# Substitutions in an antibody Fv against NusA

The target was the probable transcription termination protein NusA from Halococcus morrhuae.

Target sequence: MRVTLSDTALRHIALFEDVTGASAVDCLVDDDRVCFLVATGEMSDAIGPDGTTVEQVEERLDKRVSLVENADTAELFVANALAPAVVHNVTISENASTVAYAEVDRADTGVAIGRDGETIETARRLAERQFDIDDIELA

Starting Fv, with the heavy chain (HC) and light chain (LC) each numbered sequentially: VH: EVQLVQSGAEVKKPGSSVKVSCKASGYTFSRYNIGWVRQAPGQGLEWMGYIIPSLGHTRYAQKFQGRVTITADESTTTAYMELSGLTSDDTAVYYCAREYYGSGFDYWGQGTTVTVSS VL: EIVLTQSPDFQSVTPKEKVTITCRASQIINSYLHWYQQKPDQPPKLLIKYAGKSISGVPSRFSGSGSGTDFTLTINGLEAEDAGTYYCQQSYETPYTFGPGTKVDIK

Structure prediction before any mutation:
């Protein structure tokens, strides 16, 4: 499935790829941060030794950068987008709308939501764009 | 090796149009944007616009909006820039150049001199 | 649209000396700033991308620094072949824009 990328997202992806050597398949651009959807298996290249490579991207963009690893299935994708929260299971329900139910370790509910809901909202945006998932519910 | 080869010099009358070609070779044509930059005699560089072949769309500098058309033909790996309503202010060398989404223009054509006179 | 200014307009420099050229943007452009050299009757040549990233085949005496609005191109040990005009260019947003150029001559 092809997602639509803005001119700004394309330029940020090109910079990300040039700095890290990793590929990004999507990019969410906000006022204070950027999130890259990193190609499967390329997270270590994107992060670099002690996080120094992703720090270079943050420096050049003058924004916080978050990374989500891409996945071939909606279930694994949702789990990846909620990392580092421990996700025990993801169930996709398709009724009037498509909802992913993520069973998150009780100790990690706050991690899955993130600061000001940032993690769960990013996960919802990416899941909608990549898998047509309308919402993510923490169970 | 990457090469961009442009069509030859042109002399045009005011009010006419010019179409400059840019033949690309040595790389995967659709992966890079082709931009057009002109330079009037003794003056600096002026960006006119580009084409993003992977998305099939163009962006133009406001100054040229309505007068410039940038196109690309993937089968011949050739980009074109057409400028209409020419005046003597359009006398310049016109360059094509490639870029990877805002990473700088790393390869340039040799330039095409367009002279507009009556 | 984003205006770039350059300083100085012109420099006449003794060989082996250090050359410093500045570029200022009318708004923050992060690191989306590139430097080109142009010799008479030639197309421009990319020297530095993303403010300070080197280009393969460009001599190491060329370096760039800066971010946000203020950028510097440095030629550390000018060679005779470096005479020409130097341009900065932003790709933060379209329309892309160039600075007005800095001419460097050899004394």
């Amino acid at each position: 499935m092809r997602v639509t990328l803005s001119d700004t997202a394309l330029r940020h992806i090109a910079l990300f790829e040039d700095v890290t050597g990793a590929s990004a398949v999507d990019c969410l651009v906000d006022d204070d941060r950027v999130c890259f959807l990193v190609a499967t298996g390329e997270m270590s290249d994107a992060i670099g030794p002690d996080g120094t490579t992703v720090e270079q991207v943050e420096e050049r963009l003058d924004k916080r950068v978050s990374l989500v690893e891409n996945a071939d299935t909606a279930e694994l994708f949702v789990a990846n987008a909620l990392a580092p929260a421990v996700v025990h299971n993801v169930t996709i329900s398709e009724n009037a709308s498509t909802v992913a139910y993520a069973e998150v370790d009780r100790a990690d509910t706050g991690v899955a939501i993130g600061r000001d809901g940032e993690t769960i909202e990013t996960a919802r945006r990416l899941a909608e764009r990549q898998f047509d998932i309308d919402d993510i519910e923490l169970a | 090796e990457v090469q961009l080869v442009q069509s030859g010099a042109e002399v045009k009358k005011p009010g006419s149009s010019v179409k400059v070609s840019c033949k690309a070779s040595g790389y995967t044509f659709s992966r890079y944007n082709i931009g057009w930059v002109r330079q009037a005699p003794g003056q600096g560089l002026e960006w006119m616009g580009y084409i993003i072949p992977s998305l099939g769309h163009t962006r133009y500098a406001q100054k040229f909006q309505g007068r410039v058309t940038i196109t690309a033909d993937e089968s011949t790996t050739t980009a074109y820039m057409e400028l209409s309503g020419l005046t003597s202010d359009d006398t310049a060398v016109y360059y094509c150049a490639r870029e990877y989404y805002g990473s700088g223009f790393d390869y340039w054509g040799q330039g095409t001199t367009v002279t507009v006179s009556s | 649209e984003i205006v770039l200014t350059q300083s100085p307009d012109f420099q006449s420099v003794t060989p082996k000396e250090k050359v410093t050229i500045t570029c200022r943007a009318s708004q923050i452009i992060n690191s989306y700033l590139h430097w080109y050299q142009q010799k008479p009757d030639q197309p421009p040549k990319l020297l530095i991308k993303y403010a300070g990233k080197s280009i393969s085949g460009v001599p190491s005496r060329f370096s760039g620094s800066g971010s946000g609005t203020d950028f510097t191109l440095t030629i550390n040990g000018l060679e005779a072949e470096d005479a020409g005009t130097y341009y900065c260019q932003q790709s933060y947003e379209t329309p892309y824009t160039f600075g007005p150029g800095t001419k460097v001559d050899i004394k």

All structures and binding outcomes here were predicted by computation, and none was measured.

## Round 1: HC Y to H at position 100, LC S to V at position 91

HC Y100, in CDR-H3, lay against target A14 and hydrogen-bonded to E17. LC S91, in CDR-L3, bonded to target R11 through its backbone. The model output for the pair was greatly impaired binding, so the start remained the running best.

The complex could not be placed reliably, which left no contacts to interpret. Neither substitution could be blamed individually.

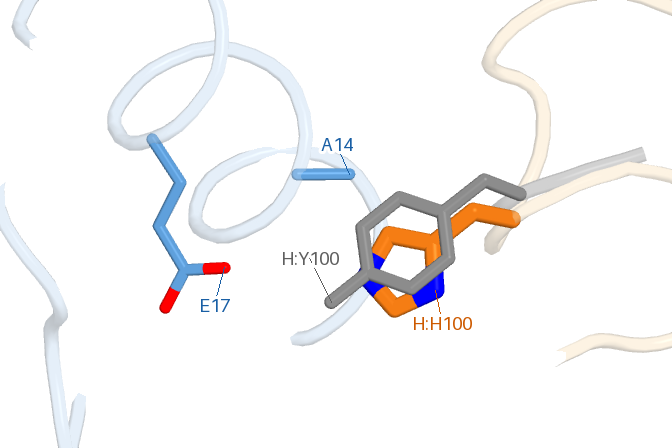
HC Y to H at position 100 beside target A14 and E17, with the old side chain gray, the new one orange and target residues blue. Only one of the repeated predictions is pictured each time, with dashes for its possible hydrogen bonds; some don't hold up in repeat predictions, and the text doesn't count them.

## Round 2: LC G to A at position 52

LC G52, in CDR-L2, had no consistent target contact. According to the prediction, alanine made the binder about as good as before at holding the target, and it was not kept.

The methyl group was probably too short to reach a partner. Elsewhere, LC N30 stopped packing against target L61, and LC Y32 lost its bond to the target R11 backbone.

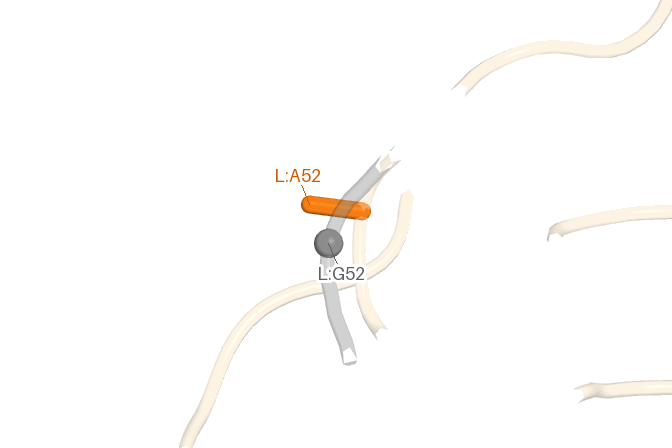
LC G to A at position 52, with no target residue close enough to draw.

## Round 3: HC Y to K at position 100

Lysine replaced the tyrosine that met A14 and E17 on a target helix. The takeaway was that predicted binding deteriorated, so tyrosine stayed.

HC K100 formed a salt bridge with target E17 but gave up the packing on A14. HC Y101 gained contact with target R11, while LC contacts with target R60 and L61 thinned. The charge pair apparently could not make up for an aromatic ring covering the small alanine.

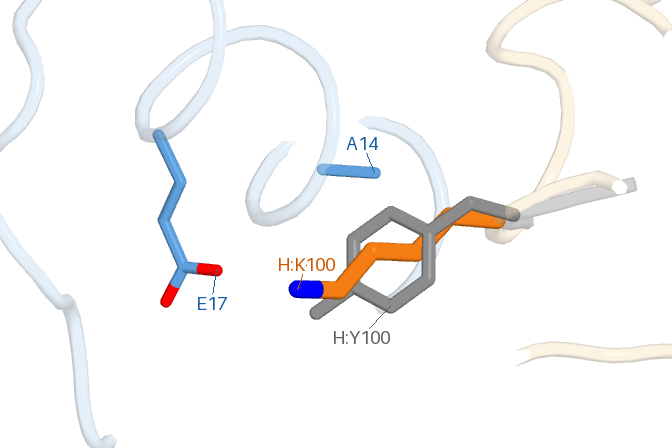
HC Y to K at position 100, with target A14 and E17.

## Round 4: LC E to M at position 93

LC E93, in CDR-L3, only grazed target R11. For the methionine variant, predicted affinity fell sharply relative to the running best, and it was dropped.

No dependable binding geometry emerged. So slight an original contact did not explain the loss, although the glutamate's charge may have attracted target R11 from a distance.

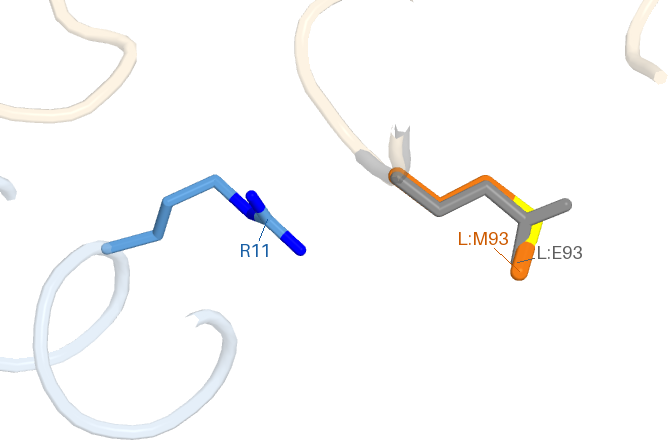
LC E to M at position 93, with target R11.

## Round 5: LC E to H at position 93

The same glutamate at the edge of target R11 became histidine. The model returned severely impaired binding, and glutamate was retained.

Again the binder's placement was uncertain. Histidine is polar but not negative, which suggested that polarity alone could not stand in for the carboxylate.

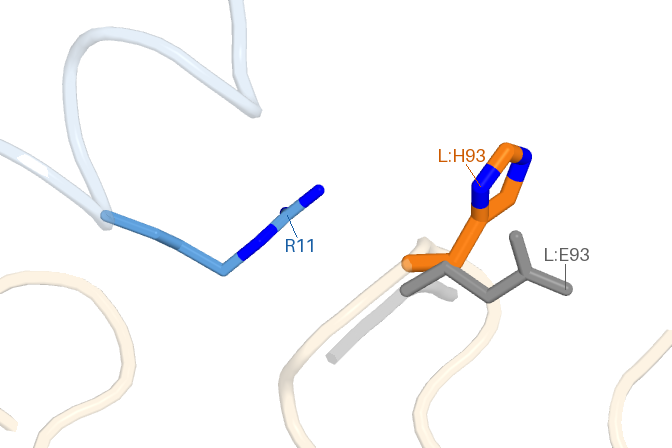
LC E to H at position 93, with target R11.

## Round 6: LC G to Q at position 52

Glutamine replaced the CDR-L2 glycine, which had no regular partner on the target. By the prediction, this made the binder better at holding the target, and the variant became the running best.

LC Q52 brushed target R60, while the LC Y50 backbone lost its hydrogen bond to that residue. A longer polar side chain may have reached where alanine could not, but these contacts explained little of the gain.

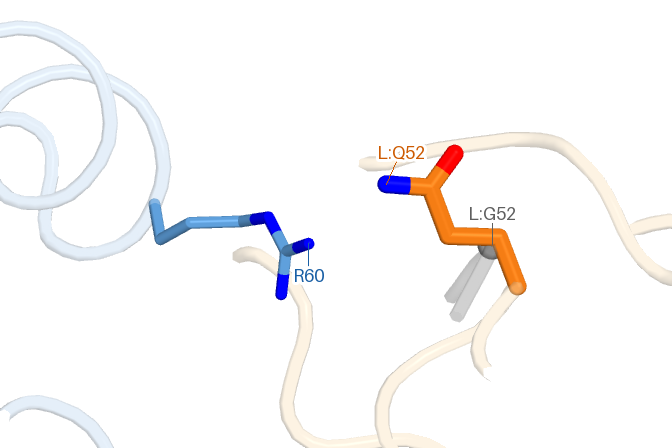
LC G to Q at position 52, with target R60.

## Round 7: LC S to E at position 91

LC S91, whose backbone bonded to target R11, became glutamate. The upshot was that predicted binding deteriorated steeply, and serine stayed.

The model found no reliable arrangement, despite the prospect of a salt bridge. Both variants with a larger residue here fared badly, suggesting limited room, though only this one isolated the position.

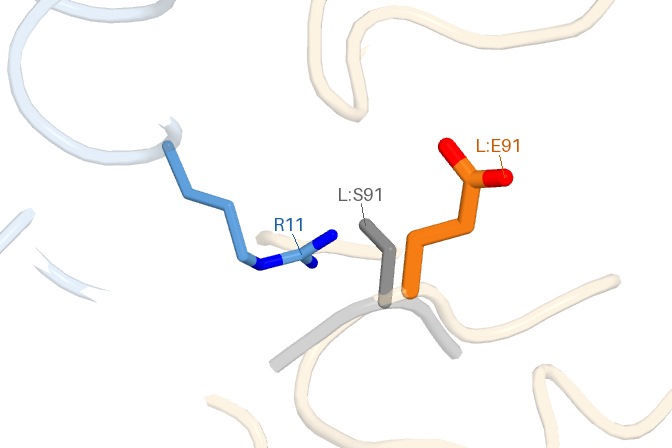
LC S to E at position 91, with target R11.

## Round 8: LC N to G at position 30

LC N30, in CDR-L1, hydrogen-bonded to the backbone of target L61. For the glycine variant, computed affinity rose greatly. It became the running best, carrying LC Q52 along.

LC G30 only skimmed target R60 and D62. However, LC I28 now rested on target D62, LC S31 made a backbone-to-backbone bond with target R60, and LC Y96 packed against target R11. Glycine's small size and flexibility probably let the loop settle against the end of the target helix.

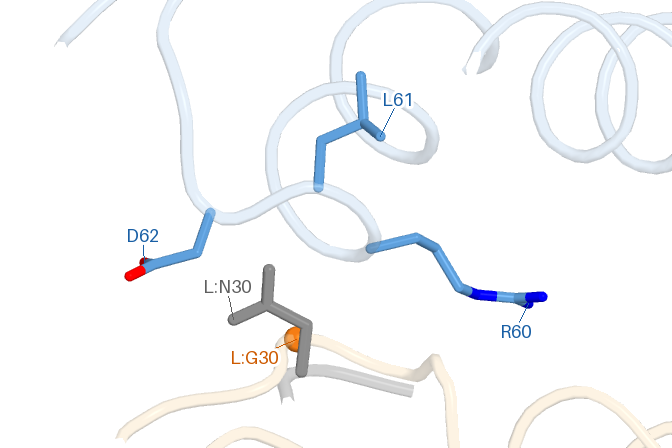
LC N to G at position 30, with target R60, L61 and D62.

## Round 9: LC E to Y at position 93

LC E93, still in marginal contact with target R11, became tyrosine. The model output was heavily impaired binding, and the running best stood.

No trustworthy complex was obtained. Three dissimilar replacements had now behaved alike, pointing to something specific to glutamate, perhaps its charge or an influence on loop shape.

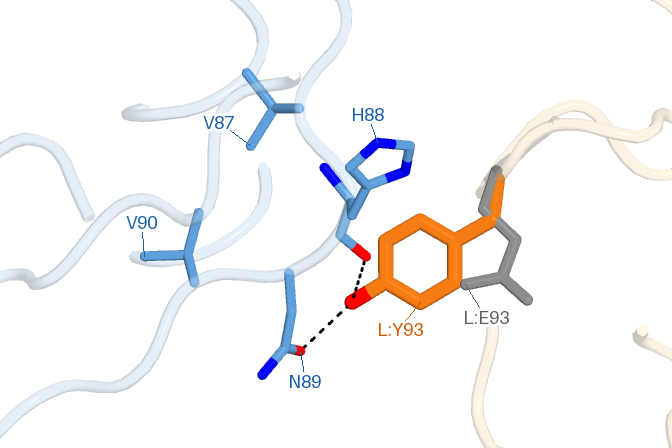
LC E to Y at position 93, with the old binder laid onto the new pose and target V87, H88, N89 and V90 drawn.

## Round 10: HC H to K at position 57

HC H57, in CDR-H2, lightly touched target D7. According to the prediction, lysine left the binder no clearly better or worse at holding the target, and it was not carried forward.

HC K57 packed against target D7 and formed a salt bridge with it, while LC S31 added a hydrogen bond to target R60. HC R59 already paired with that aspartate, so a second charge may have added little.

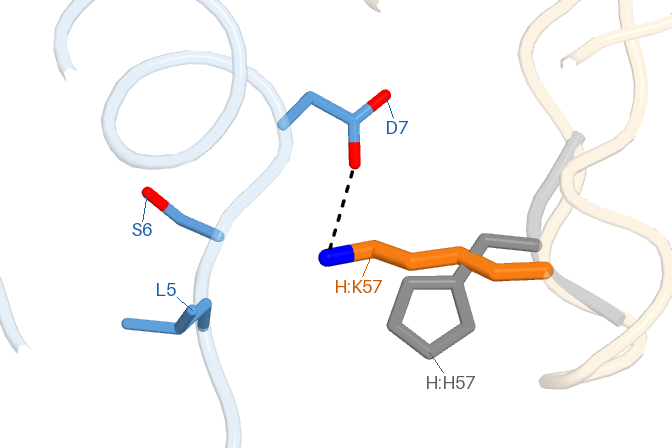
HC H to K at position 57, with target L5, S6 and D7.

## Round 11: HC H to N at position 57, LC Y to T at position 32

HC H57 scarcely reached target D7. LC Y32, in CDR-L1, nestled among target R11, H12, L15 and L61, hydrogen-bonding to H12 and the R11 backbone. The takeaway for the pair was a large deterioration in predicted binding, and both were discarded.

HC N57 had no lasting contact, and LC T32 merely grazed target L15 and R60. HC L55 gained packing along target L5 to D7, while HC R59 lost its packing on D7. Removing a ring that spanned two helical stretches was the likelier cause, but the substitutions were not tested separately.

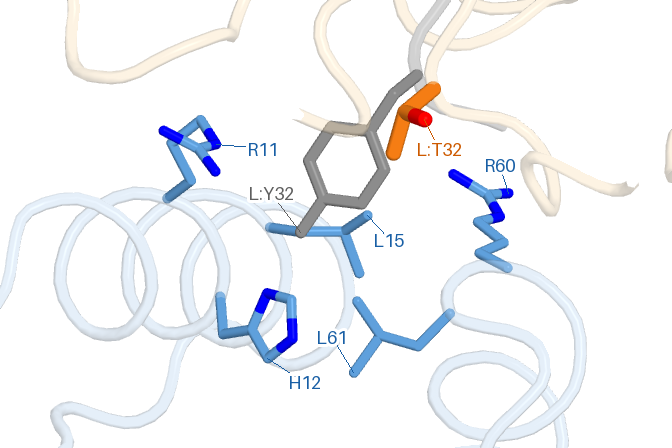
LC Y to T at position 32, with target R11, H12, L15, R60 and L61.

## Round 12: HC H to R at position 57, LC I to R at position 28

HC H57 sat at the fringe of target D7, and LC I28, in CDR-L1, lay against target D62. For the double arginine variant, predicted affinity rose, making it the running best.

HC R57 formed a salt bridge with target D7 and bonded to the target L5 backbone. LC R28 formed a salt bridge with target D62, and LC Y32 gained a bond to the target H12 backbone. Pairing with acids on both flanks of the site plausibly helped, although neither arginine could be credited alone.

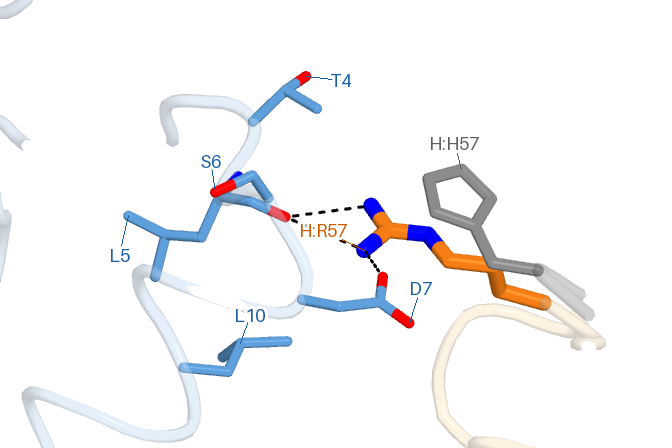
HC H to R at position 57, with target T4, L5, S6, D7 and L10.

## Round 13: HC R to W at position 59

HC R59, in CDR-H2, held target D7 through packing and a salt bridge. The model gave impaired binding for tryptophan, so arginine stayed.

HC W59 hardly met target D7. Hydrogen bonds from HC Y50 to target R11 and from LC Y32 to the target H12 backbone disappeared, though LC K53 gained packing on target D18. A bulky neutral ring seemed a poor partner for the aspartate.

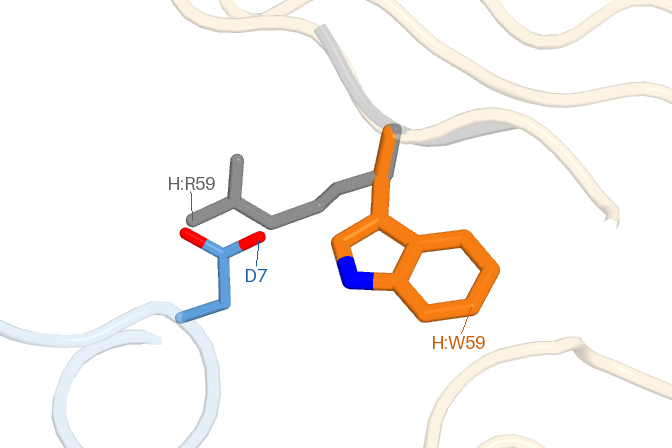
HC R to W at position 59, with target D7.

## Round 14: LC K to R at position 49

LC K49, a framework residue, formed a salt bridge with target D18. In the prediction, arginine made the binder worse at holding the target, and lysine was kept.

The salt bridge survived, and LC R28 and LC K53 gained packing on target D62 and D18, respectively. Yet the same two hydrogen bonds were lost as in round 13. The larger charged group may have nudged the binder out of alignment.

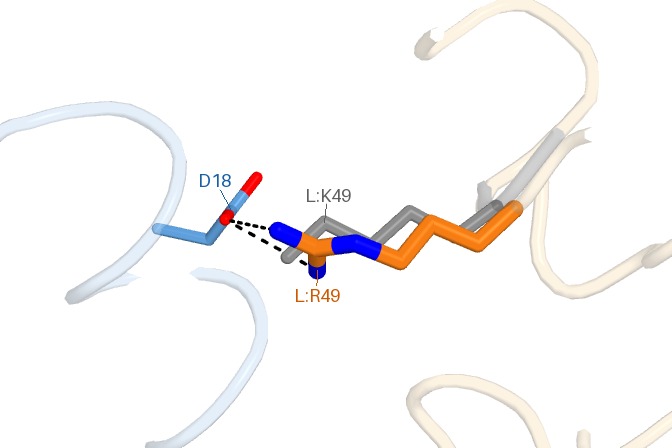
LC K to R at position 49, with target D18.

## The overall best design

The round 12 variant was the best, with predicted binding far better than the start. It carried LC G to Q at position 52, LC N to G at position 30, LC I to R at position 28 and HC H to R at position 57, and its interface was modelled with confidence.

Final sequence: VH: EVQLVQSGAEVKKPGSSVKVSCKASGYTFSRYNIGWVRQAPGQGLEWMGYIIPSLGRTRYAQKFQGRVTITADESTTTAYMELSGLTSDDTAVYYCAREYYGSGFDYWGQGTTVTVSS VL: EIVLTQSPDFQSVTPKEKVTITCRASQRIGSYLHWYQQKPDQPPKLLIKYAQKSISGVPSRFSGSGSGTDFTLTINGLEAEDAGTYYCQQSYETPYTFGPGTKVDIK

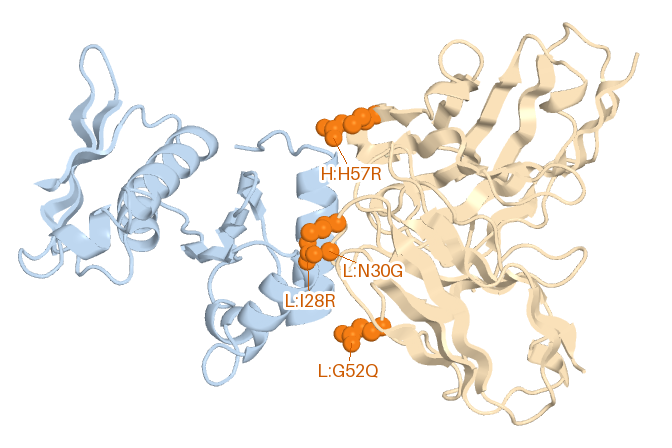
The whole final complex, with the target pale blue, the binder pale orange and side chains that differ from the start as orange spheres.

## What this target wants from a binder

The predictions favored aromatic side chains over the target's helical face. LC Y32 lay among target R11, H12, L15 and L61, while HC Y100, HC Y101 and LC Y50 covered target A14, L10 and L15, respectively. Target R11 was a hub, also held by HC Y50, LC Y96 and the backbones of LC S91 and Y92.

Around this center, they favored positive charges facing the target's aspartates: HC R57 and R59 at target D7, LC K49 and K53 at target D18, and LC R28 at target D62. On the LC they also preferred glycine at 30, glutamine at 52, a small serine at 91 and glutamate at 93, despite little direct side-chain contact.

The predictions argued against replacing HC Y100, HC R59, LC E93 or probably LC Y32, and against the larger residues tried at LC positions 49 and 91. A new salt bridge did not guarantee better modelled binding, particularly when it cost aromatic packing.